Student: What is the target?

Tutor: A PRC-barrel domain-containing protein from unclassified Candidatus Saccharibacteria, possibly just one domain of it. The site is mostly strands and loops, with both hydrophobic and charged side chains.

Student: The target sequence is: MLLSFDRFLKQPVMSLQTGAELARTKDILVDPRNLTVVAYELDGTMLDERPSFLRVTDVREISNLGIIVDSSEEFVGLDDVIKLKEVYDFGFNLLGLAVVDDKEHKLGKITGYNLDGDSFTVAQLVVRRPLLKSLNETDLLIHRTQIVEVNNERIVVKSASDKSVVKESIREYANPFRASQRAQPEAIEQR

The starting design, a 64-residue minibinder, is: MSAIEELFRLFPKYSRKDQEEFVEFMARMYKKGELPPDSDEFQQFMELLEDNPELKEKFMSLLQ

Co-folded model of the target and the binder:
């Protein structure tokens, strides 16, 4: 099921052990190397440290009530998880990032994205064109299979006039963040 | 069994304080429109309240 990234912001994080609201989500930590969510950054007065995170692997369920976890003992800080600190230090942010096609046409800037709630992958980008000035401005919906390059300045996608078949899979794309991805099979989804 | 179903199964074992705080949370979610009345979560919650008149009364009073 695809869910807008907004569904994961300011969401209660609920304890299975007590039913308590332990925290709320305040940000989404996306790994630019594979466009997957690693963790949610948490906000709350009862957190033991700052920043605190809920890793997606510790999510029991995403429900209308919020995000269900076993307890606050699952929360981690940056010094607890090497991958978490690594991704945090990239400083990568999808929102506001420029999108161009592989013929250098500017497509716009990212205003949102849709997540697969089962795999925690960025499935689609919502792109608003900067040159449109009408109230009828229509956003572009870019599927992850169209992405050919990711870096901190922009995302490059296949041109609409390119008739090449793009398989829906975990994809190989040009990505400066992937220097050692081949040596980390646990981080690779195979389809 | 889903995690939310497990939460509702465990709910009778929570302390009364935790139960009351959960009822307060559910009332806030309902009033914000973030808990649809036709959702599985809301329907299961209302089933739990049928077995506990004091918590049901608390929930209904919070909706005023």
């Amino acid at each position: 099921m695809l869910l807008s990234f907004d569904r994961f912001l300011k969401q209660p994080v609920m304890s299975l052990q007590t039913g308590a609201e332990l925290a709320r989500t305040k940000d989404i930590l996306v790994d630019p190397r594979n466009l997957t969510v690693v963790a949610y950054e948490l906000d709350g007065t009862m957190l033991d440290e700052r920043p605190s995170f809920l890793r997606v692997t510790d999510v029991r369920e995403i429900s209308n009530l919020g995000i269900i976890v076993d307890s606050s003992e699952e929360f981690v800080g940056l010094d607890d998880v090497i991958k978490l600190k690594e991704v945090y230090d990239f400083g990568f942010n999808l929102l506001g990032l420029a999108v161009v096609d592989d013929k250098e046409h500017k497509l716009g800037k990212i205003t949102g994205y849709n997540l697969d709630g089962d795999s925690f992958t960025v499935a689609q980008l919502v792109v608003r064109r900067p040159l449109l000035k009408s109230l009828n401005e229509t956003d572009l919906l870019i599927h992850r299979t169209q992405i050919v390059e990711v870096n901190n300045e922009r995302i490059v996608v296949k041109s609409a006039s390119d008739k090449s078949v793009v398989k829906e899979s975990i994809r190989e794309y040009a990505n400066p963040f992937r220097a050692s991805q081949r040596a980390q099979p646990e981080a690779i989804e195979q389809r | 069994m889903s995690a939310i179903e497990e939460l509702f199964r465990l709910f009778p074992k929570y302390s009364r304080k935790d139960q009351e705080e959960f009822v307060e949370f559910m009332a806030r979610m309902y009033k914000k429109g973030e808990l649809p009345p036709d959702s599985d979560e809301f329907q299961q919650f209302m089933e739990l309240l049928e077995d506990n008149p004091e918590l049901k009364e608390k929930f209904m009073s919070l909706l005023q």

Tutor: Every structure and binding outcome here comes from computation, not experimental measurement.

Student: The binder's loop residue Glu34 grazes the target's Asn64. Is E34N likely to make the binder stickier?

Tutor: No, likely about unchanged. Asn34 only brushes the target's Asn64 and Leu65, so the position seems peripheral. The start remains the working design.

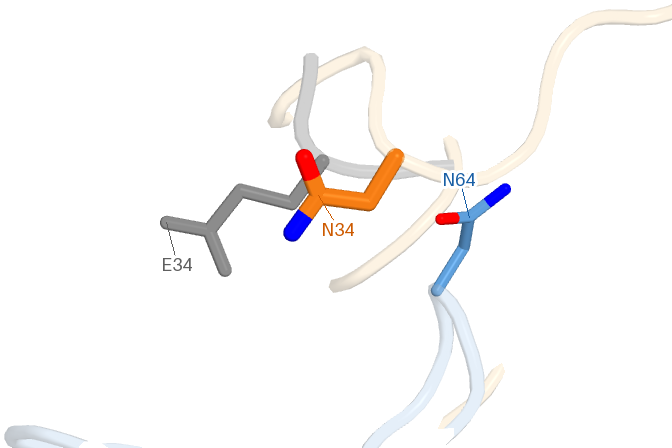
E34N near the target's Asn64, with the old side chain gray, the new one orange and target residues blue. These views use one predicted model apiece and draw its polar contacts as dashes; the text counts only contacts that most of the models share.

Student: Any binding benefit from F22W with E34F? The binder's Phe22, in helix 2, rests on the target's Met14 and Gly19.

Tutor: None; the pair is a large predicted liability. Trp22 adds contact with the target's Leu65 and a hydrogen bond to its Gly19 backbone, while Phe34 finds no steady partner. The binder's Phe25 loses the target's Met14, so the larger ring may crowd its neighbor, though either substitution could be responsible.

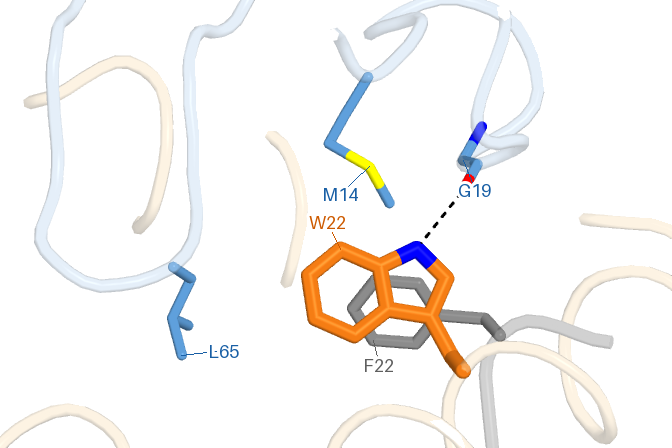
F22W with the target's Met14, Gly19 and Leu65.

Student: The binder's Tyr14 hydrogen-bonds to the target's Leu16 backbone and lies along Gln17, Thr18 and Gly19. The binder's Glu41 hydrogen-bonds to the target's Asn64 and touches Leu65. Does the Y14E, E34Q, E41R mutant hold on more tightly?

Tutor: Seemingly not; its predicted grip loosens greatly, and no reliable bound arrangement emerges. Two interface residues change together, so the cause stays uncertain.

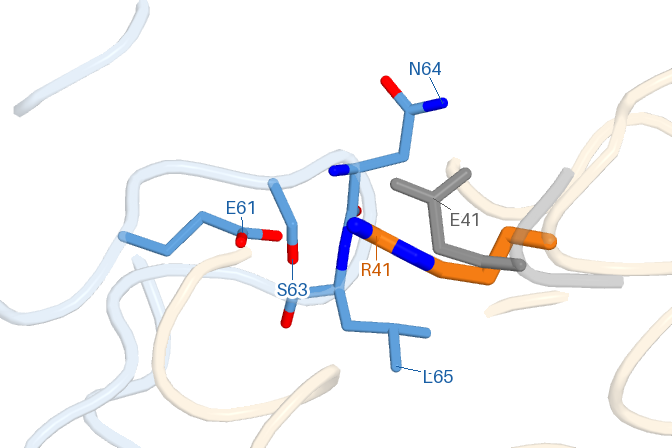
E41R laid onto the earlier pose, with the target's Glu61, Ser63, Asn64 and Leu65.

Student: Is Y14E with F25G likely to make it stickier? The binder's Phe25 covers the target's Pro12, Met14 and Leu65.

Tutor: No, likely far less sticky, again without a dependable pose. Both aromatic rings are gone, and glycine tends to destabilize helices, so lost packing and a weaker helix 2 are both plausible causes.

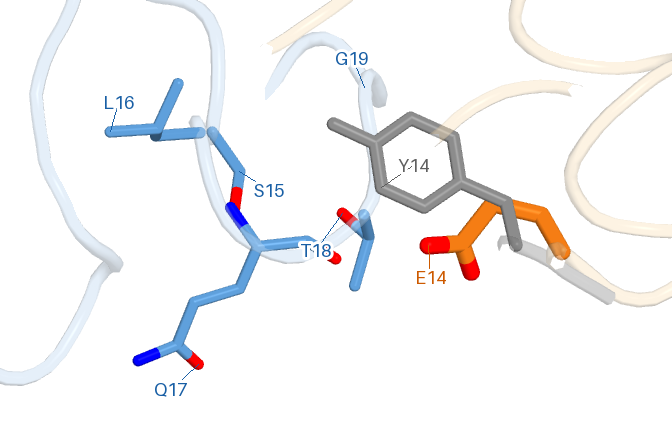
Y14E beside the target's Ser15 through Gly19.

Student: Any benefit from Y14D, M29L and K32W? The binder's Met29 touches the target's Leu65, and its Lys32 sits near the target's like-charged Arg24.

Tutor: None; a severe liability is predicted, and the binder cannot be placed with confidence. Every mutant with an acid at position 14 has failed this way. That suggests the target's loop favors a broad ring, though Tyr14 is never replaced alone.

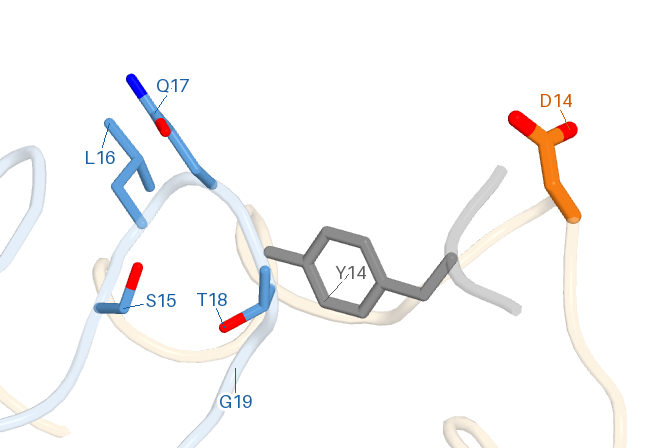
Y14D laid onto the earlier pose, beside the target's Ser15 through Gly19.

Student: The binder's Ser2 skims the target's Glu61, and its Met26 leans on the target's Leu65. Does the S2Q, M26L mutant hold on more tightly?

Tutor: Seemingly not; its modelled grip loosens. Gln2 settles against the target's Glu61 and Leu26 still meets Leu65, but the binder's Phe25 loses that leucine. Perhaps branched leucine fits this cluster less easily than flexible methionine, though Gln2 may contribute.

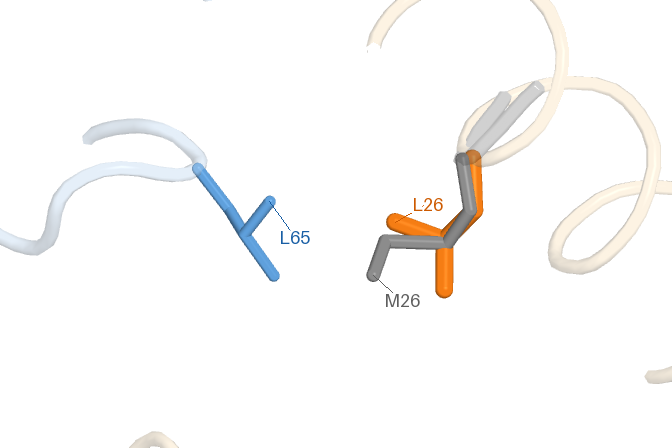
M26L with the target's Leu65.

Student: In helix 1, the binder's Glu6 touches the target's Leu16 and forms a salt bridge with Arg60. Is E6K likely to make it stickier?

Tutor: No, likely less sticky. Lys6 still reaches the target's Leu16 but puts a positive charge beside Arg60, and the binder's Leu7 slips off Leu16. Trading attraction for repulsion probably explains the decline.

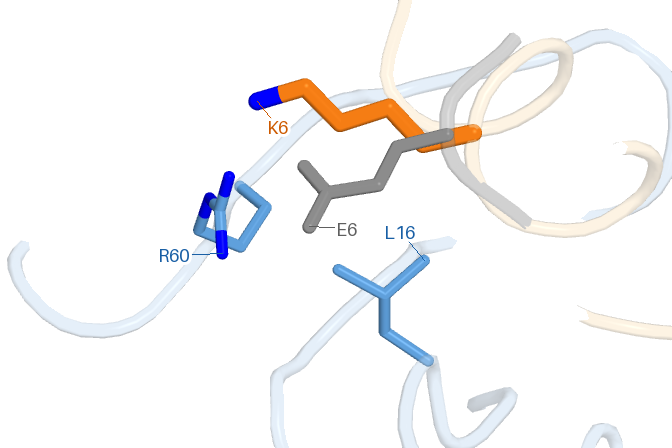
E6K with the target's Leu16 and Arg60.

Student: The binder's Ala3 nestles against the target's Arg60, Glu61 and Ile68, with a backbone hydrogen bond to Glu61. Any benefit from A3K?

Tutor: None; it is a predicted liability. Lys3 keeps those contacts, but the salt bridge between the binder's Glu6 and the target's Arg60 disappears. A long, positive side chain may disturb that pairing.

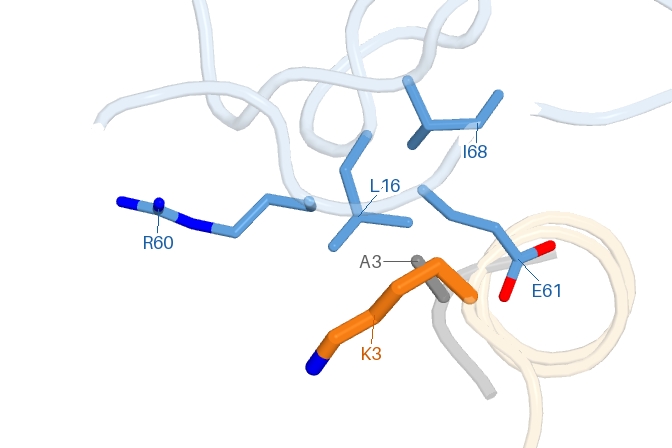
A3K with the target's Leu16, Arg60, Glu61 and Ile68.

Student: And A3F, an uncharged ring in that same spot? Does it hold on more tightly?

Tutor: Seemingly not; the predicted grip is far looser, with no trustworthy pose. Since lysine and phenylalanine both do worse than alanine, helix 1 probably approaches the target's strands too closely here to allow bulk.

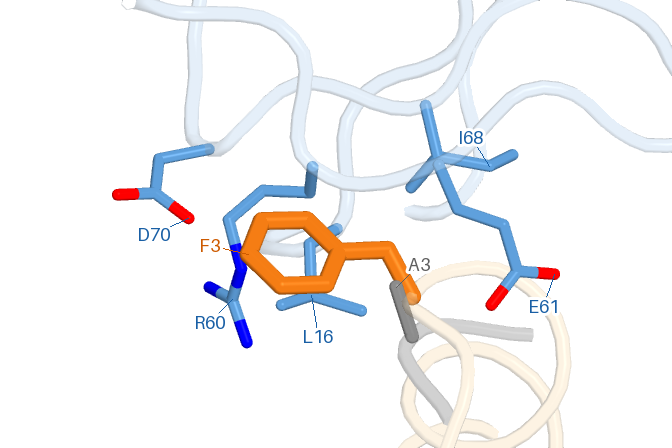
A3F laid onto the earlier pose, with the target's Leu16, Arg60, Glu61, Ile68 and Asp70.

Student: Is K13R with M29Q likely to make it stickier? The binder's Lys13 has no lasting target contact, while its Met29 lies on the target's Leu65.

Tutor: Yes, likely stickier, and this becomes the working design. Arg13 also stays clear of the target, and Gln29 only grazes its Pro12 and Arg24. A polar amide may suit this edge of the hydrophobic patch, but the contacts don't really explain the gain.

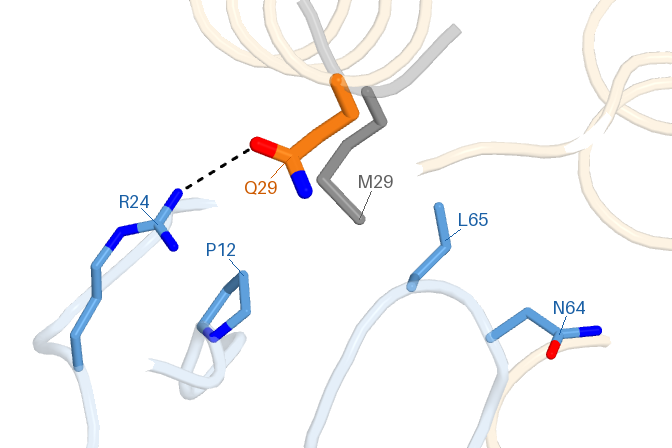
M29Q with the target's Pro12, Arg24, Asn64 and Leu65.

Student: The binder's Phe25 now rests on the target's Pro12, Met14 and Glu21, and its Ser2 still skims the target's Glu61. Any benefit from S2R with F25M?

Tutor: None; they are a predicted liability. Met25 keeps the same partners, and Arg2 forms a salt bridge with the target's Glu61. However, the binder's Ala3 stops packing against Glu61, and its Glu41 loses a hydrogen bond to the target's Asn64 backbone. Those losses may outweigh the new bridge.

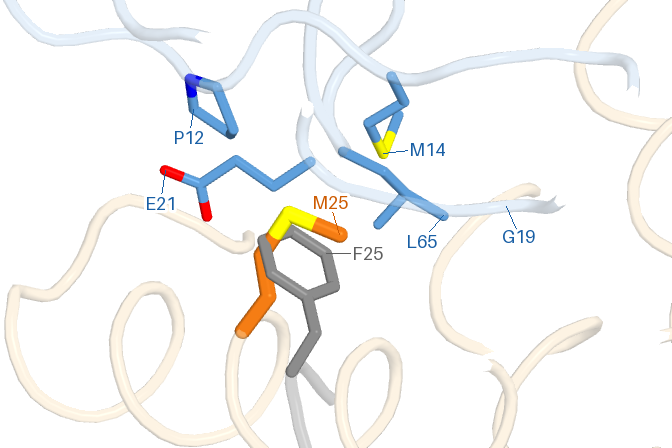
F25M with the target's Pro12, Met14, Gly19, Glu21 and Leu65.

Student: The binder's Leu10 touches the target's Leu16. Does the mutant with L10F and F25G hold on more tightly?

Tutor: Seemingly not; its computed grip loosens sharply. Phe10 keeps the target's Leu16, though the binder's Glu6 loses it, and Gly25 makes no steady contact. Uncovering the target's Pro12 and Met14 is a plausible cost, but Phe10 may share the blame.

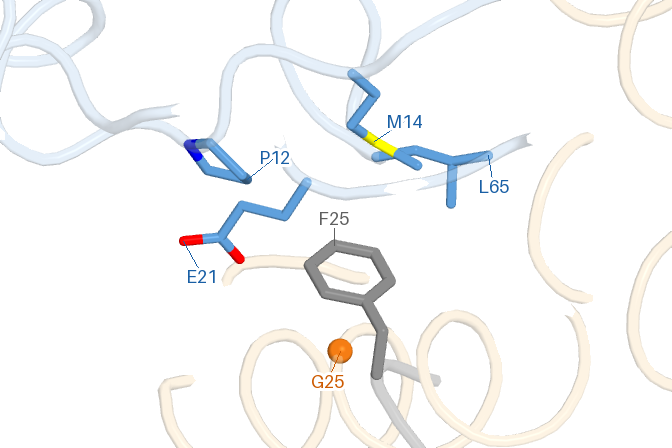
F25G with the target's Pro12, Met14, Glu21 and Leu65.

Student: Is F25V alone, at that same patch, likely to make it stickier?

Tutor: Yes, likely stickier, and it joins the working design. Val25 retains the target's Pro12, Met14 and Glu21, and the binder's Ile4 gains a backbone hydrogen bond to the target's Glu61, although weaker mutants show that bond too. Compact valine may let helix 2 seat better than phenylalanine or methionine does, while supplying packing that glycine cannot.

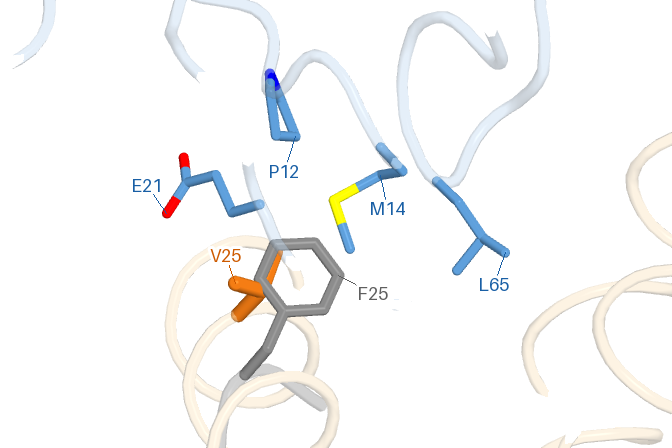
F25V with the target's Pro12, Met14, Glu21 and Leu65.

Student: The binder's Glu21 sits near the target's own Glu21. The binder's Arg28 forms a salt bridge with that target glutamate, but also touches the target's positive Arg24. Any benefit from E21D with R28N?

Tutor: None; it is a predicted liability. Neither shorter side chain keeps a steady contact. Both like-charge pairings go, but so does the salt bridge, and the binder's Lys32 now lies near the target's Arg24. The bridge may be worth more than the repulsion removed.

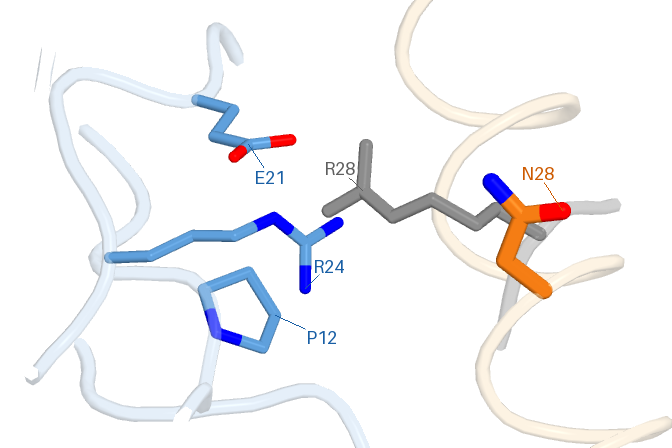
R28N with the target's Pro12, Glu21 and Arg24.

Student: Does the E6R, F8W, L10K mutant hold on more tightly? The binder's Glu6 pairs with the target's Arg60, its Phe8 touches the target's Leu65, and its Glu6 and Leu10 both meet the target's Leu16.

Tutor: Seemingly not; the predicted grip is much weaker, and no convincing pose forms. Arg6 probably repels the target's Arg60, echoing E6K. Added bulk at position 8 and a charge beside the target's hydrophobic Leu16 could compound that.

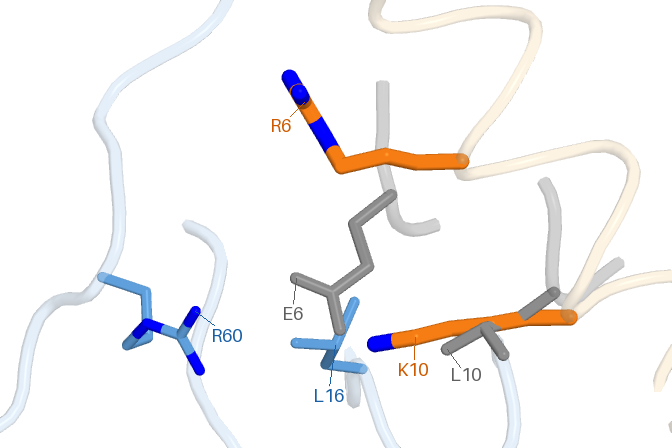
E6R and L10K laid onto the earlier pose, with the target's Leu16 and Arg60.

Student: The binder's Leu7 touches the target's Leu16, its Asp18 touches the target's Thr18, and its Arg16 has no steady partner. Are L7M, R16P and D18N likely to make it stickier?

Tutor: Yes, likely stickier, and all three are kept. Met7 spans the target's Leu16, Leu65 and Ile68, while Asn18 hydrogen-bonds to the target's Thr18 backbone and rests on Ala20. Pro16 stays off the target but may steady the start of helix 2. Broader hydrophobic packing and the new bond could both help, though no substitution is isolated.

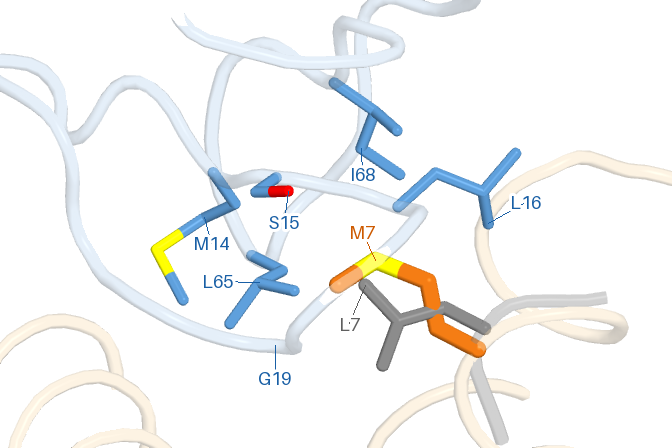
L7M with the target's Met14, Ser15, Leu16, Gly19, Leu65 and Ile68.

Student: Which design is best overall?

Tutor: That last mutant, carrying L7M, K13R, R16P, D18N, F25V and M29Q. It is predicted to bind far better than the start, with a confidently modelled interface.

Its sequence is: MSAIEEMFRLFPRYSPKNQEEFVEVMARQYKKGELPPDSDEFQQFMELLEDNPELKEKFMSLLQ

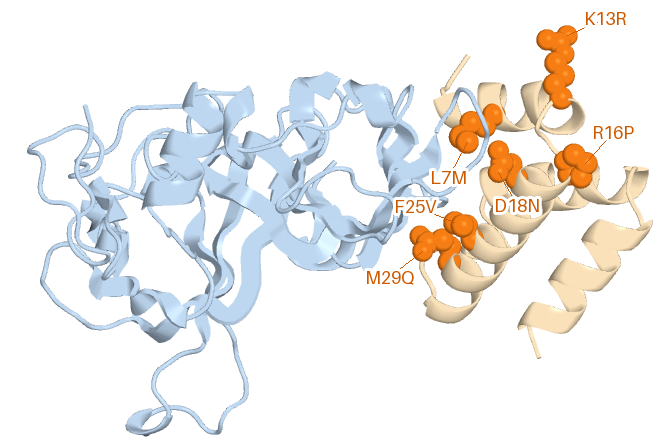
The final complex, with the target pale blue, the binder pale orange and side chains that differ from the start as orange spheres.

Student: So what does this target want from a binder?

Tutor: The predictions favor hydrophobic cover over the target's Pro12, Met14, Leu16, Leu65 and Ile68. The binder supplies it with Ile4, flexible Met7 and Met26, aromatic Phe22 and compact Val25. They also favor small Ala3 beside the target's Glu61, and Tyr14 and Asn18 hydrogen-bonding to the backbone of the target's Leu16-to-Ala20 loop.

Around the edge, the favored design uses polar side chains: the binder's Arg28 pairs with the target's Glu21, its Gln29 bonds to the target's Gln11 and Asn64, and its Glu41 also bonds to Asn64. Glutamate beats lysine at binder position 6, although its bridge to the target's Arg60 is absent from the final model.

The clearest things to avoid in the binder are bulk at position 3 and positive charge at 6. Acids at 14, glycine at 25 and tryptophan at 22 also look unfavorable, though those appear only alongside other substitutions.